Interviewer: The target is a nuclear transport factor 2 family protein from Bacteroidota: MTTQEIANRLFELCKQGQSETAHNELYAAEAISTEKNMQGGLETATGMDAIREKNKKFQSMVEEVHGGYTNAPTVFGPYIFMEMGMDATMKGMGRMNMVEMCQYETKDGKIISERFFY

The starting nanobody is: QVQLVESGGGMVQPGGSLRLSCAASGFTLDNYIMSWVRRAPGKGPEWVSYIVSFRGSIIYADSVKGRFTISRDNAKNTLYLQMNSLKPEDTALYYCARYWGIRTGSPSYWGQGTQVTVSS

Folding the sequences together gives this model.
Amino acid sequence: MTTQEIANRLFELCKQGQSETAHNELYAAEAISTEKNMQGGLETATGMDAIREKNKKFQSMVEEVHGGYTNAPTVFGPYIFMEMGMDATMKGMGRMNMVEMCQYETKDGKIISERFFY
Amino acid sequence: QVQLVESGGGMVQPGGSLRLSCAASGFTLDNYIMSWVRRAPGKGPEWVSYIVSFRGSIIYADSVKGRFTISRDNAKNTLYLQMNSLKPEDTALYYCARYWGIRTGSPSYWGQGTQVTVSS
């Protein structure tokens, strides 16, 4: 798959709530997921077991959804950029309006890394 | 004109299964957060599940986790709720709901609902 084909498939799967399918179809086994931690440094999950567990933990923290969106991706070289937002009440943290830019890097027809900026 | 039409409700014994459908018209279903919400007799609305495009998330209420599955079919513009291991406390009028995407202030849309009754 080209980077553009991966971007299109990823967007459709995200709109369907199919993150598990996206991980199975589009990600390399040793893919890396990175975002900032509460201390201002970076947290990295390495490999798909860690990424799936991080996703499950995120989903478990949502108490109520008030709104959200995902914009169509932009492709630049081997990179995919996709903005998304969610307005939700999170367990122990109250109502949060989360907006992030998601960056995905592709190599050899697979996503090898994802990075969330916020 | 936006319309949501729920179907698939009925009477079932405890432990049984039902599949609810919500046919959408007047908009493209996959561009919105979609949910199922239920209203038990004498109670206010209780959300059941959401399909959220944020990181491809599906969110379930704790009371239905492991028993209910939300999904959608974009070709049919239809939302589904598969309900397994049904309990008497699942008895309610079930609504399909559309939430707004990017902009706040737009109204949510609801259908007329489909009745689910779980009794021996």

Designer: Every structure and binding outcome here is predicted rather than measured.

Interviewer: Does Ser53Phe in the binder weaken or strengthen binding?

Designer: It weakens predicted binding, so the starting design remains our reference. Ser53, in CDR2, hydrogen-bonds to target Thr70, and phenylalanine has no hydroxyl to offer. That may be the cost, though the mutant cannot be placed reliably on the target.

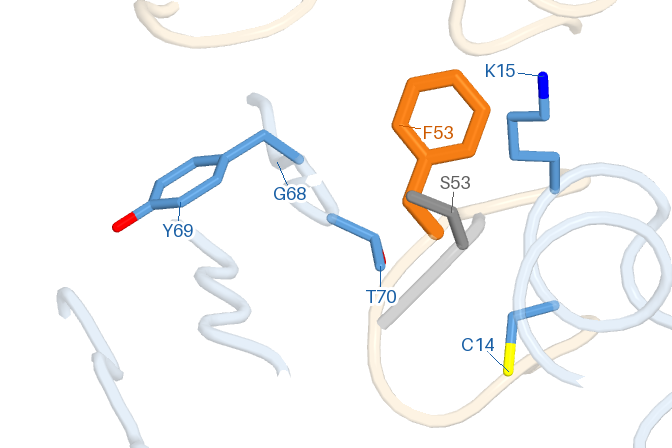
Ser53Phe near target Lys15, Tyr69 and Thr70, with the old side chain gray, the new one orange and target residues blue. Here and below, any dashes link polar atoms that lie close in one sampled model; the text goes by what most predictions agree on, which may be fewer bonds.

Interviewer: Explain what Phe54Leu/Gly101Asn does to binding.

Designer: It greatly impairs predicted binding. In the reference, CDR2's Phe54 lies against target Phe58, Met84, Gly85, Met86 and Glu100, while CDR3's Gly101 only grazes target Gly68. The mutant's placement is uncertain, and I cannot separate the effects of the edits.

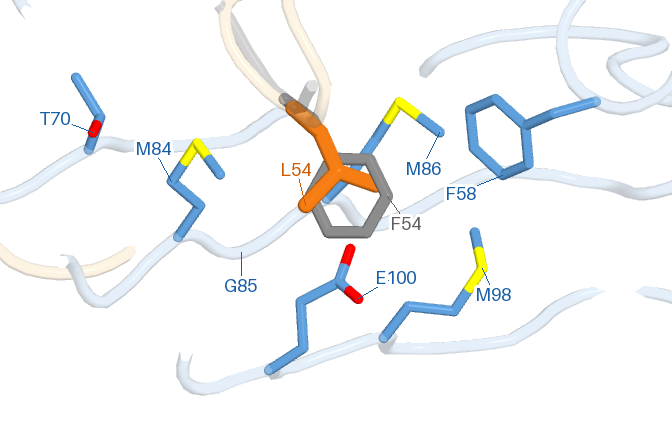
Phe54Leu among target Phe58, Met84 and Met86.

Interviewer: Is Tyr50Arg/Ser53Asp bad news for binding?

Designer: Yes, very bad news in the prediction, which yields no trustworthy complex. These CDR2 edits put charges where Tyr50 rested on target Val65 and Ser53 bonded to target Thr70. Either site may resist burying a charge.

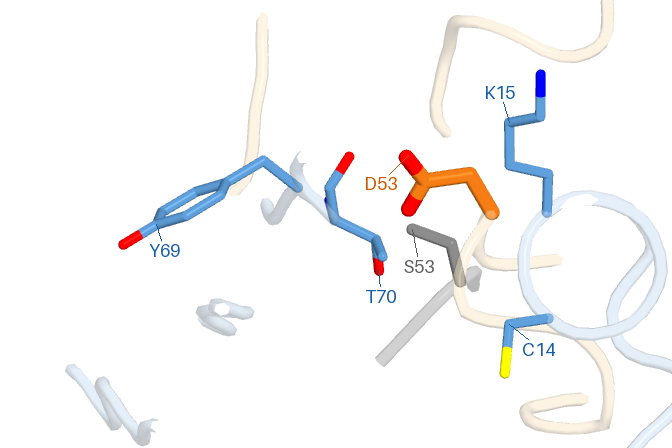
Ser53Asp, laid onto the reference pose, near target Lys15, Tyr69 and Thr70.

Interviewer: Consider Trp100Pro. Does it raise, lower or preserve binding?

Designer: It raises predicted binding, and this mutant becomes the reference. Neither residue at this CDR3 position touches the target consistently, but binder Phe54 now also reaches target Met98. Proline restricts the backbone, so it may help indirectly by shaping the loop.

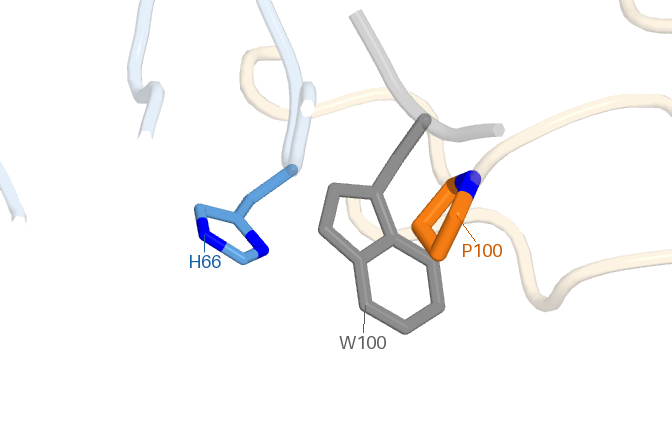
Trp100Pro with target His66.

Interviewer: Would Phe54Leu/Ile58Thr hurt the binder's grip?

Designer: Yes, it is expected to weaken it. Leu54 keeps most of phenylalanine's neighbours but misses target Met98, while Thr58, also in CDR2, meets target Gly17 as isoleucine did. Binder Ile102 gains target Tyr69, but Ser53 trades its hydrogen bonds to target Thr70 for simple packing. The loop may sit less well, through either edit.

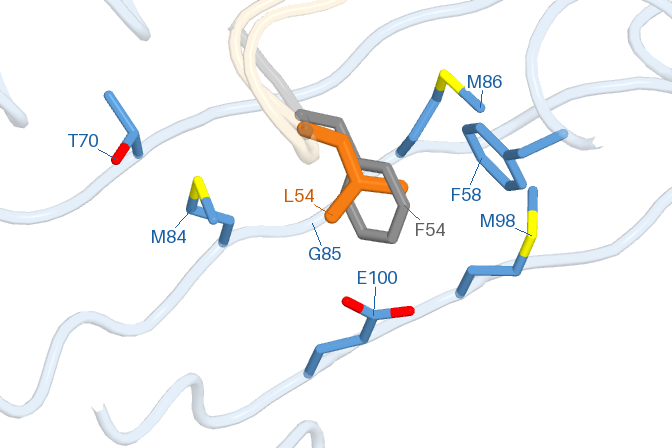
Phe54Leu with target Phe58, Thr70, Met86 and Met98.

Interviewer: Does Phe54Ile/Ile59Ser weaken or strengthen binding?

Designer: It sharply weakens predicted binding, leaving no dependable pose. Isoleucine branches close to the backbone and may fit Phe54's site poorly. Serine removes the hydrocarbon that CDR2's Ile59 laid against target Gln59 and Val62. Either could be responsible.

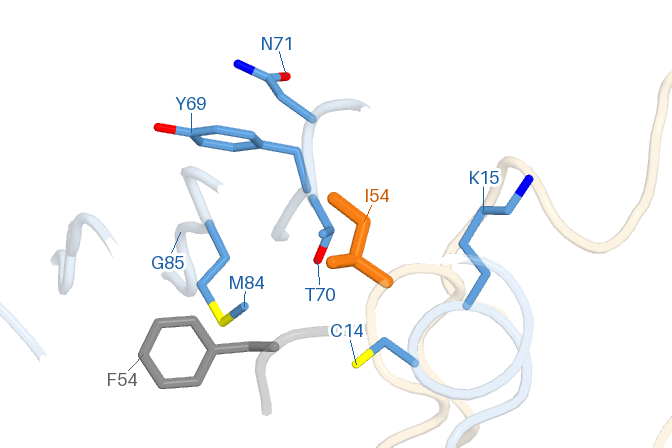
Phe54Ile, superimposed on the reference pose, near target Thr70, Met84 and Gly85.

Interviewer: What does Ser57Met/Tyr99Leu do to binding?

Designer: It greatly enhances predicted binding, and both edits join the reference. In CDR2, Ser57 touched only target Gln59, whereas Met57 also reaches Phe58 and Met86. In CDR3, Tyr99 skimmed target Val65 and His66, whereas Leu99 settles against them and Gly67. Better nonpolar fit at either site may outweigh the contacts that binder Val52 and Ile59 give up.

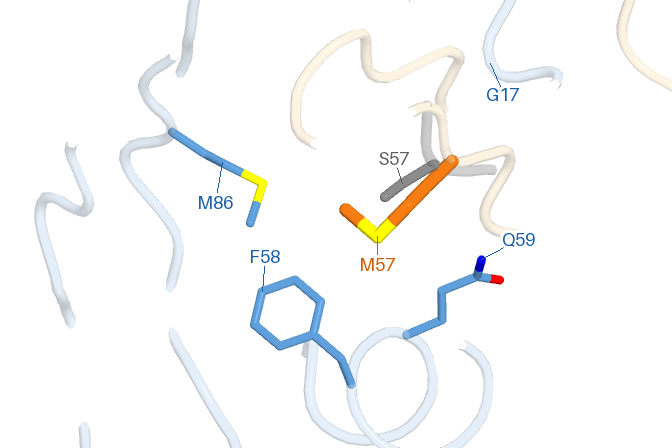
Ser57Met beside target Phe58, Gln59 and Met86.

Interviewer: Take Ile33Val. Does it raise, lower or preserve binding?

Designer: It raises computed binding and is carried forward. The shorter CDR1 side chain still meets target Val65, Gly67 and Gly68. Binder Val52 regains target Met86, and binder Ser53 adds a hydrogen bond to the backbone of target Thr70. Less bulk perhaps lets neighbouring CDR2 seat better.

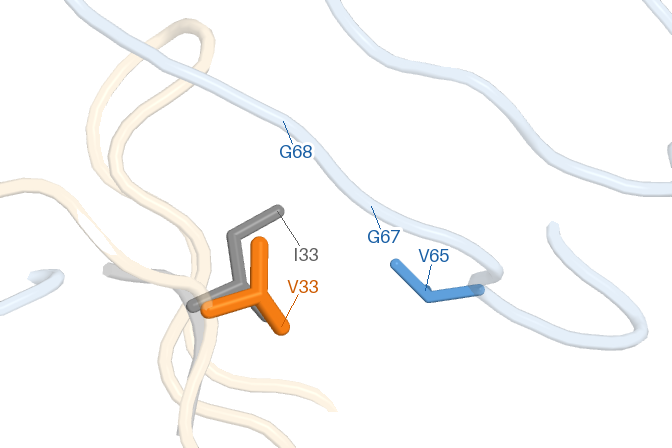
Ile33Val against target Val65, Gly67 and Gly68.

Interviewer: Would Ser53Phe/Arg55Gly loosen the binder's hold?

Designer: Yes, modelled binding weakens. Phe53 lies against target Lys15, Gly68, Tyr69 and Thr70, but serine's hydrogen bonds are gone. Gly55 makes a backbone hydrogen bond to target Ser19, yet gives up arginine's salt bridges to target Glu35 and Glu100 and its contact with Phe116. The new contacts apparently cannot repay these losses.

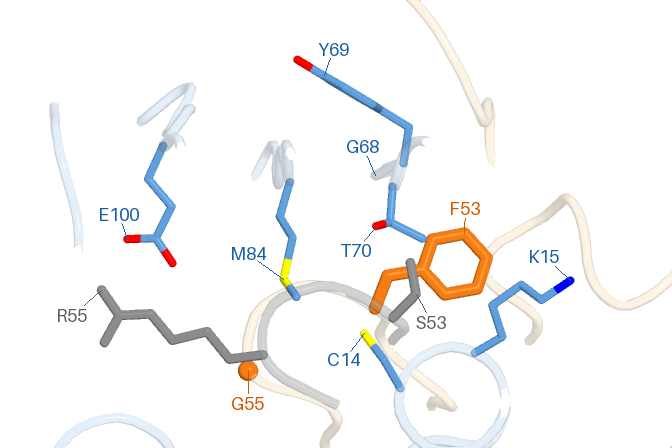
Ser53Phe/Arg55Gly with target Lys15, Tyr69, Thr70 and Glu100.

Interviewer: Does Ile59Thr weaken or strengthen binding?

Designer: It weakens predicted binding a great deal. Threonine still touches target Val62, while the binder's framework Trp47 exchanges a hydrogen bond to the backbone of target Glu63 for contacts with Glu64. A hydroxyl may suit the nonpolar valine poorly, but the contacts don't explain so large a drop.

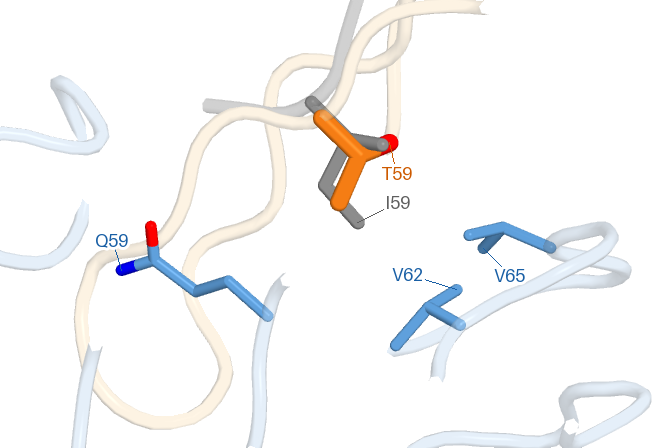
Ile59Thr near target Gln59, Val62 and Val65.

Interviewer: Explain how Val52Leu/Ile102Thr affects binding.

Designer: It leaves predicted binding about unchanged, so the reference stays. In CDR2, Leu52 keeps valine's contacts with target Val65 and Met86. In CDR3, Ile102 spanned target Gly67, Gly68, Tyr69, Met86 and Asp87, and threonine retains only Tyr69. A new backbone hydrogen bond between binder Pro100 and target Gly68 may help compensate.

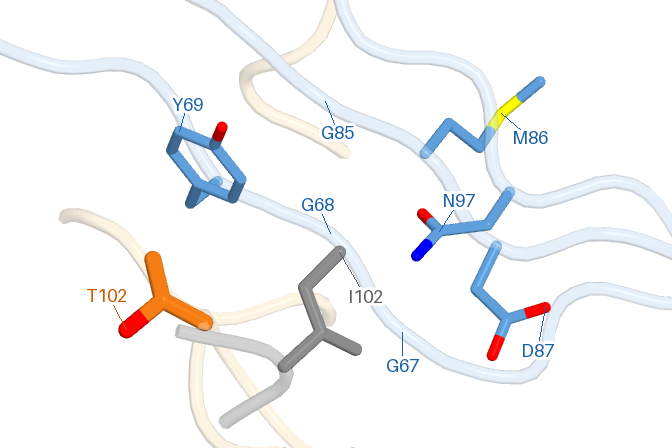
Ile102Thr with target Gly68, Tyr69, Met86 and Asp87.

Interviewer: Is Asn31Tyr/Leu99Phe bad news for the binder?

Designer: Yes, predicted binding falls steeply. Tyr31 in CDR1 reaches target Lys15, where asparagine had no lasting contact. However, Phe99 keeps only target His66, losing Val65 and Gly67, and binder Ile102 leaves target Tyr69 and Asp87. The ring may disturb CDR3, although its effect is not isolated.

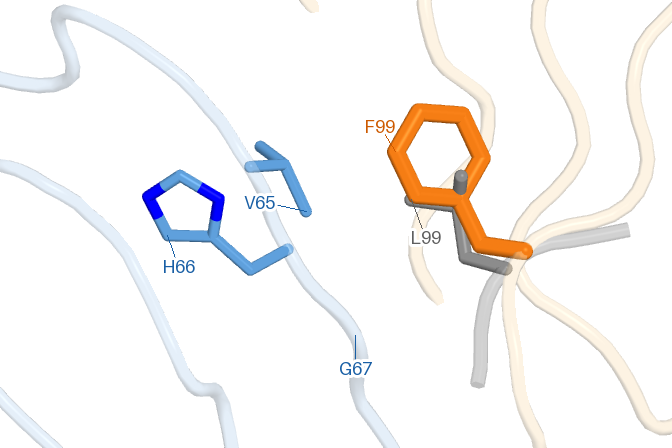
Leu99Phe beside target Val65, His66 and Gly67.

Interviewer: Consider Tyr50Asn. Is binding raised, lowered or preserved?

Designer: It is greatly lowered in the prediction. Tyr50 both leans on target Val65 and hydrogen-bonds to its backbone. Asparagine keeps the contact without the bond, and binder Val33 loses touch with that valine. Polarity alone seems insufficient without tyrosine's reach.

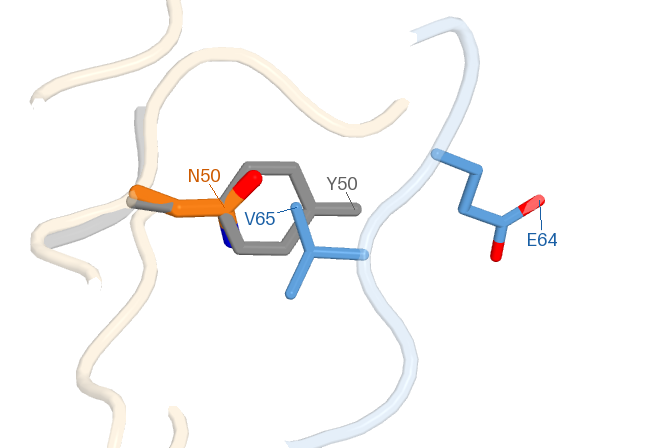
Tyr50Asn next to target Glu64 and Val65.

Interviewer: Would Phe54Met hurt the binder's grip?

Designer: No, binding is predicted to hold roughly steady, and the reference keeps phenylalanine. Methionine covers the same target patch apart from Met98 and adds a backbone hydrogen bond to target Thr70. A long, flexible, nonpolar chain can apparently stand in for the ring.

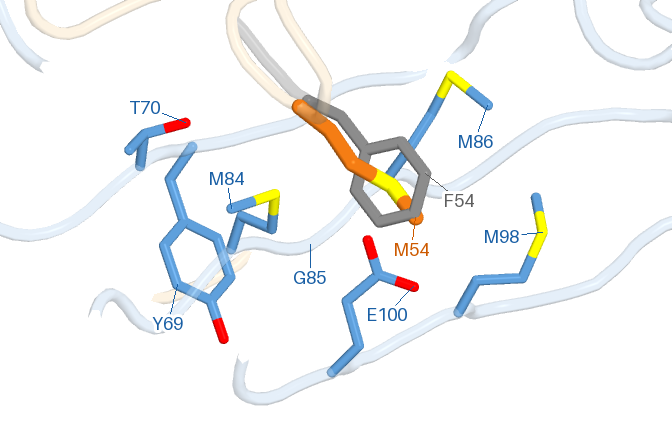
Phe54Met among target Thr70, Met84, Met86 and Met98.

Interviewer: Does Phe54Trp weaken or strengthen binding?

Designer: Neither; predicted binding is about level, and the reference stands. Tryptophan occupies the same patch, hydrogen-bonding to the backbone of target Met98 instead of packing against it. Binder Met57 loses target Met86 and gains target Asn55, so gains and losses may cancel.

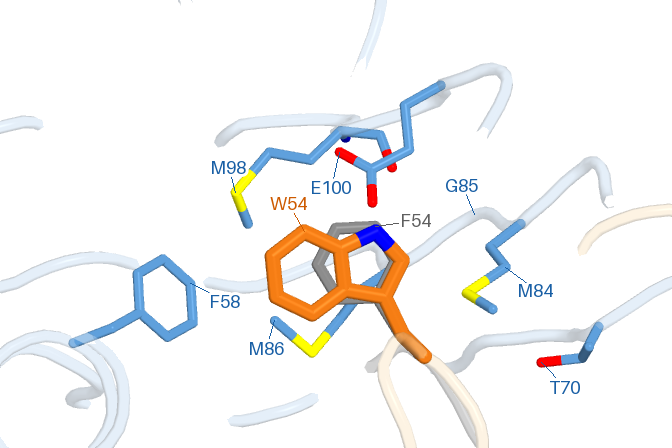
Phe54Trp among target Phe58, Met84, Met86 and Met98.

Interviewer: What does Val33Asn/Arg103Asn do to binding?

Designer: It enhances predicted binding, giving a new reference. Asn33 only brushes target Gly67, Gly68 and Tyr69, giving up valine's packing. In CDR3, Asn103 stays against target Tyr69 and replaces arginine's salt bridge to target Glu83 with a hydrogen bond to Asn71. Binder Pro100 bonds backbone to backbone with target Gly68, though binder Val52 and Leu99 shed some contacts. The new bonds may explain the gain, but neither edit can take sole credit.

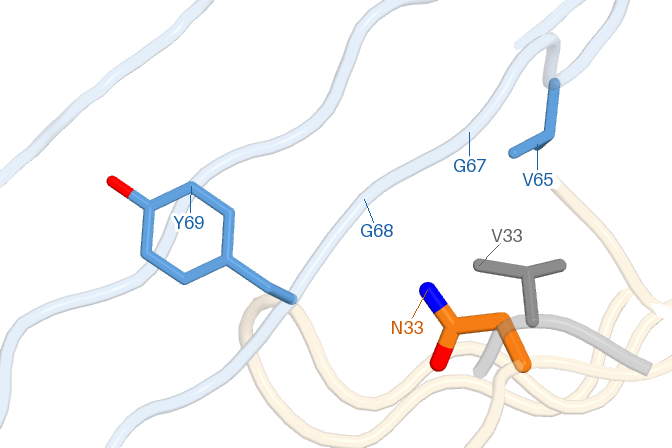
Val33Asn near target Val65, Gly67, Gly68 and Tyr69.

Interviewer: Is Val52Leu/Leu99Phe bad news for binding?

Designer: Yes, predicted binding is far weaker. Leu52 still meets target Val65, and Phe99 extends from there to target His66 and Gly67. Binder Asn33 gains a hydrogen bond to target Gly68, but Pro100 loses its own, and binder Asp30 and Phe54 lose packing with target Lys15 and Met98 respectively. Since Leu52 was tolerated in another pairing and both Phe99 mutants fare badly, I suspect the ring.

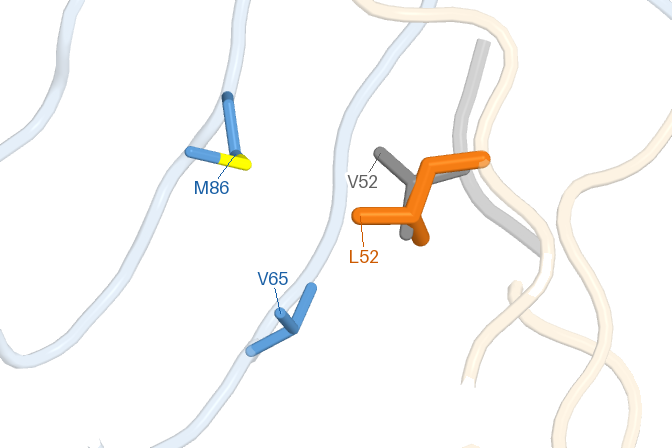
Val52Leu with target Val65 and Met86.

Interviewer: Which design ranks best overall?

Designer: The one carrying Ile33Asn/Ser57Met/Tyr99Leu/Trp100Pro/Arg103Asn relative to the start. It has a confidently modelled interface and far better predicted binding.

Its sequence is: QVQLVESGGGMVQPGGSLRLSCAASGFTLDNYNMSWVRRAPGKGPEWVSYIVSFRGMIIYADSVKGRFTISRDNAKNTLYLQMNSLKPEDTALYYCARLPGINTGSPSYWGQGTQVTVSS

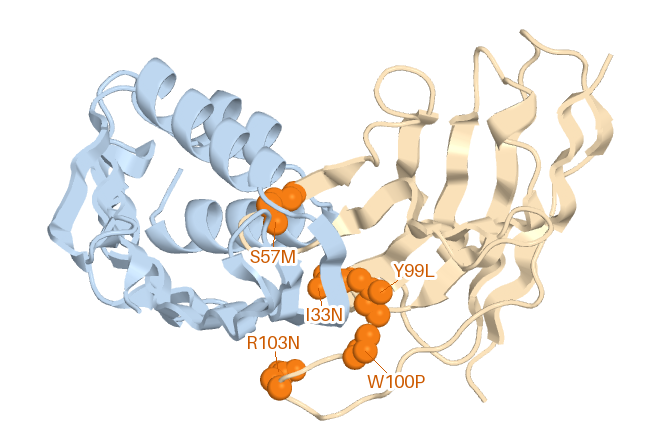
The whole final complex, with the target pale blue, the binder pale orange and side chains that differ from the start as orange spheres.

Interviewer: What does this target want from a binder?

Designer: The predictions favor an interface led by CDR2. At binder position 54, they favor a large hydrophobic side chain against target Phe58, Met84 and Met86, with phenylalanine, methionine and tryptophan about equal, and binder Met57 alongside. They also favor Tyr50 reaching the backbone of target Val65, a small hydrogen-bonding Ser53 at target Thr70, and nonpolar Ile59 on target Val62. Positive Arg55 pairs with target Glu35 and Glu100, though it is never edited alone.

In support, they favor something smaller than isoleucine at binder position 33, and a CDR3 with Leu99, Pro100 and Asn103 along target residues 65 to 71. They argue against phenylalanine at binder position 53, asparagine at 50 and threonine at 59. On the less certain evidence of paired edits, they also disfavor charges at 50 and 53, leucine or isoleucine at 54, and an aromatic ring at 99.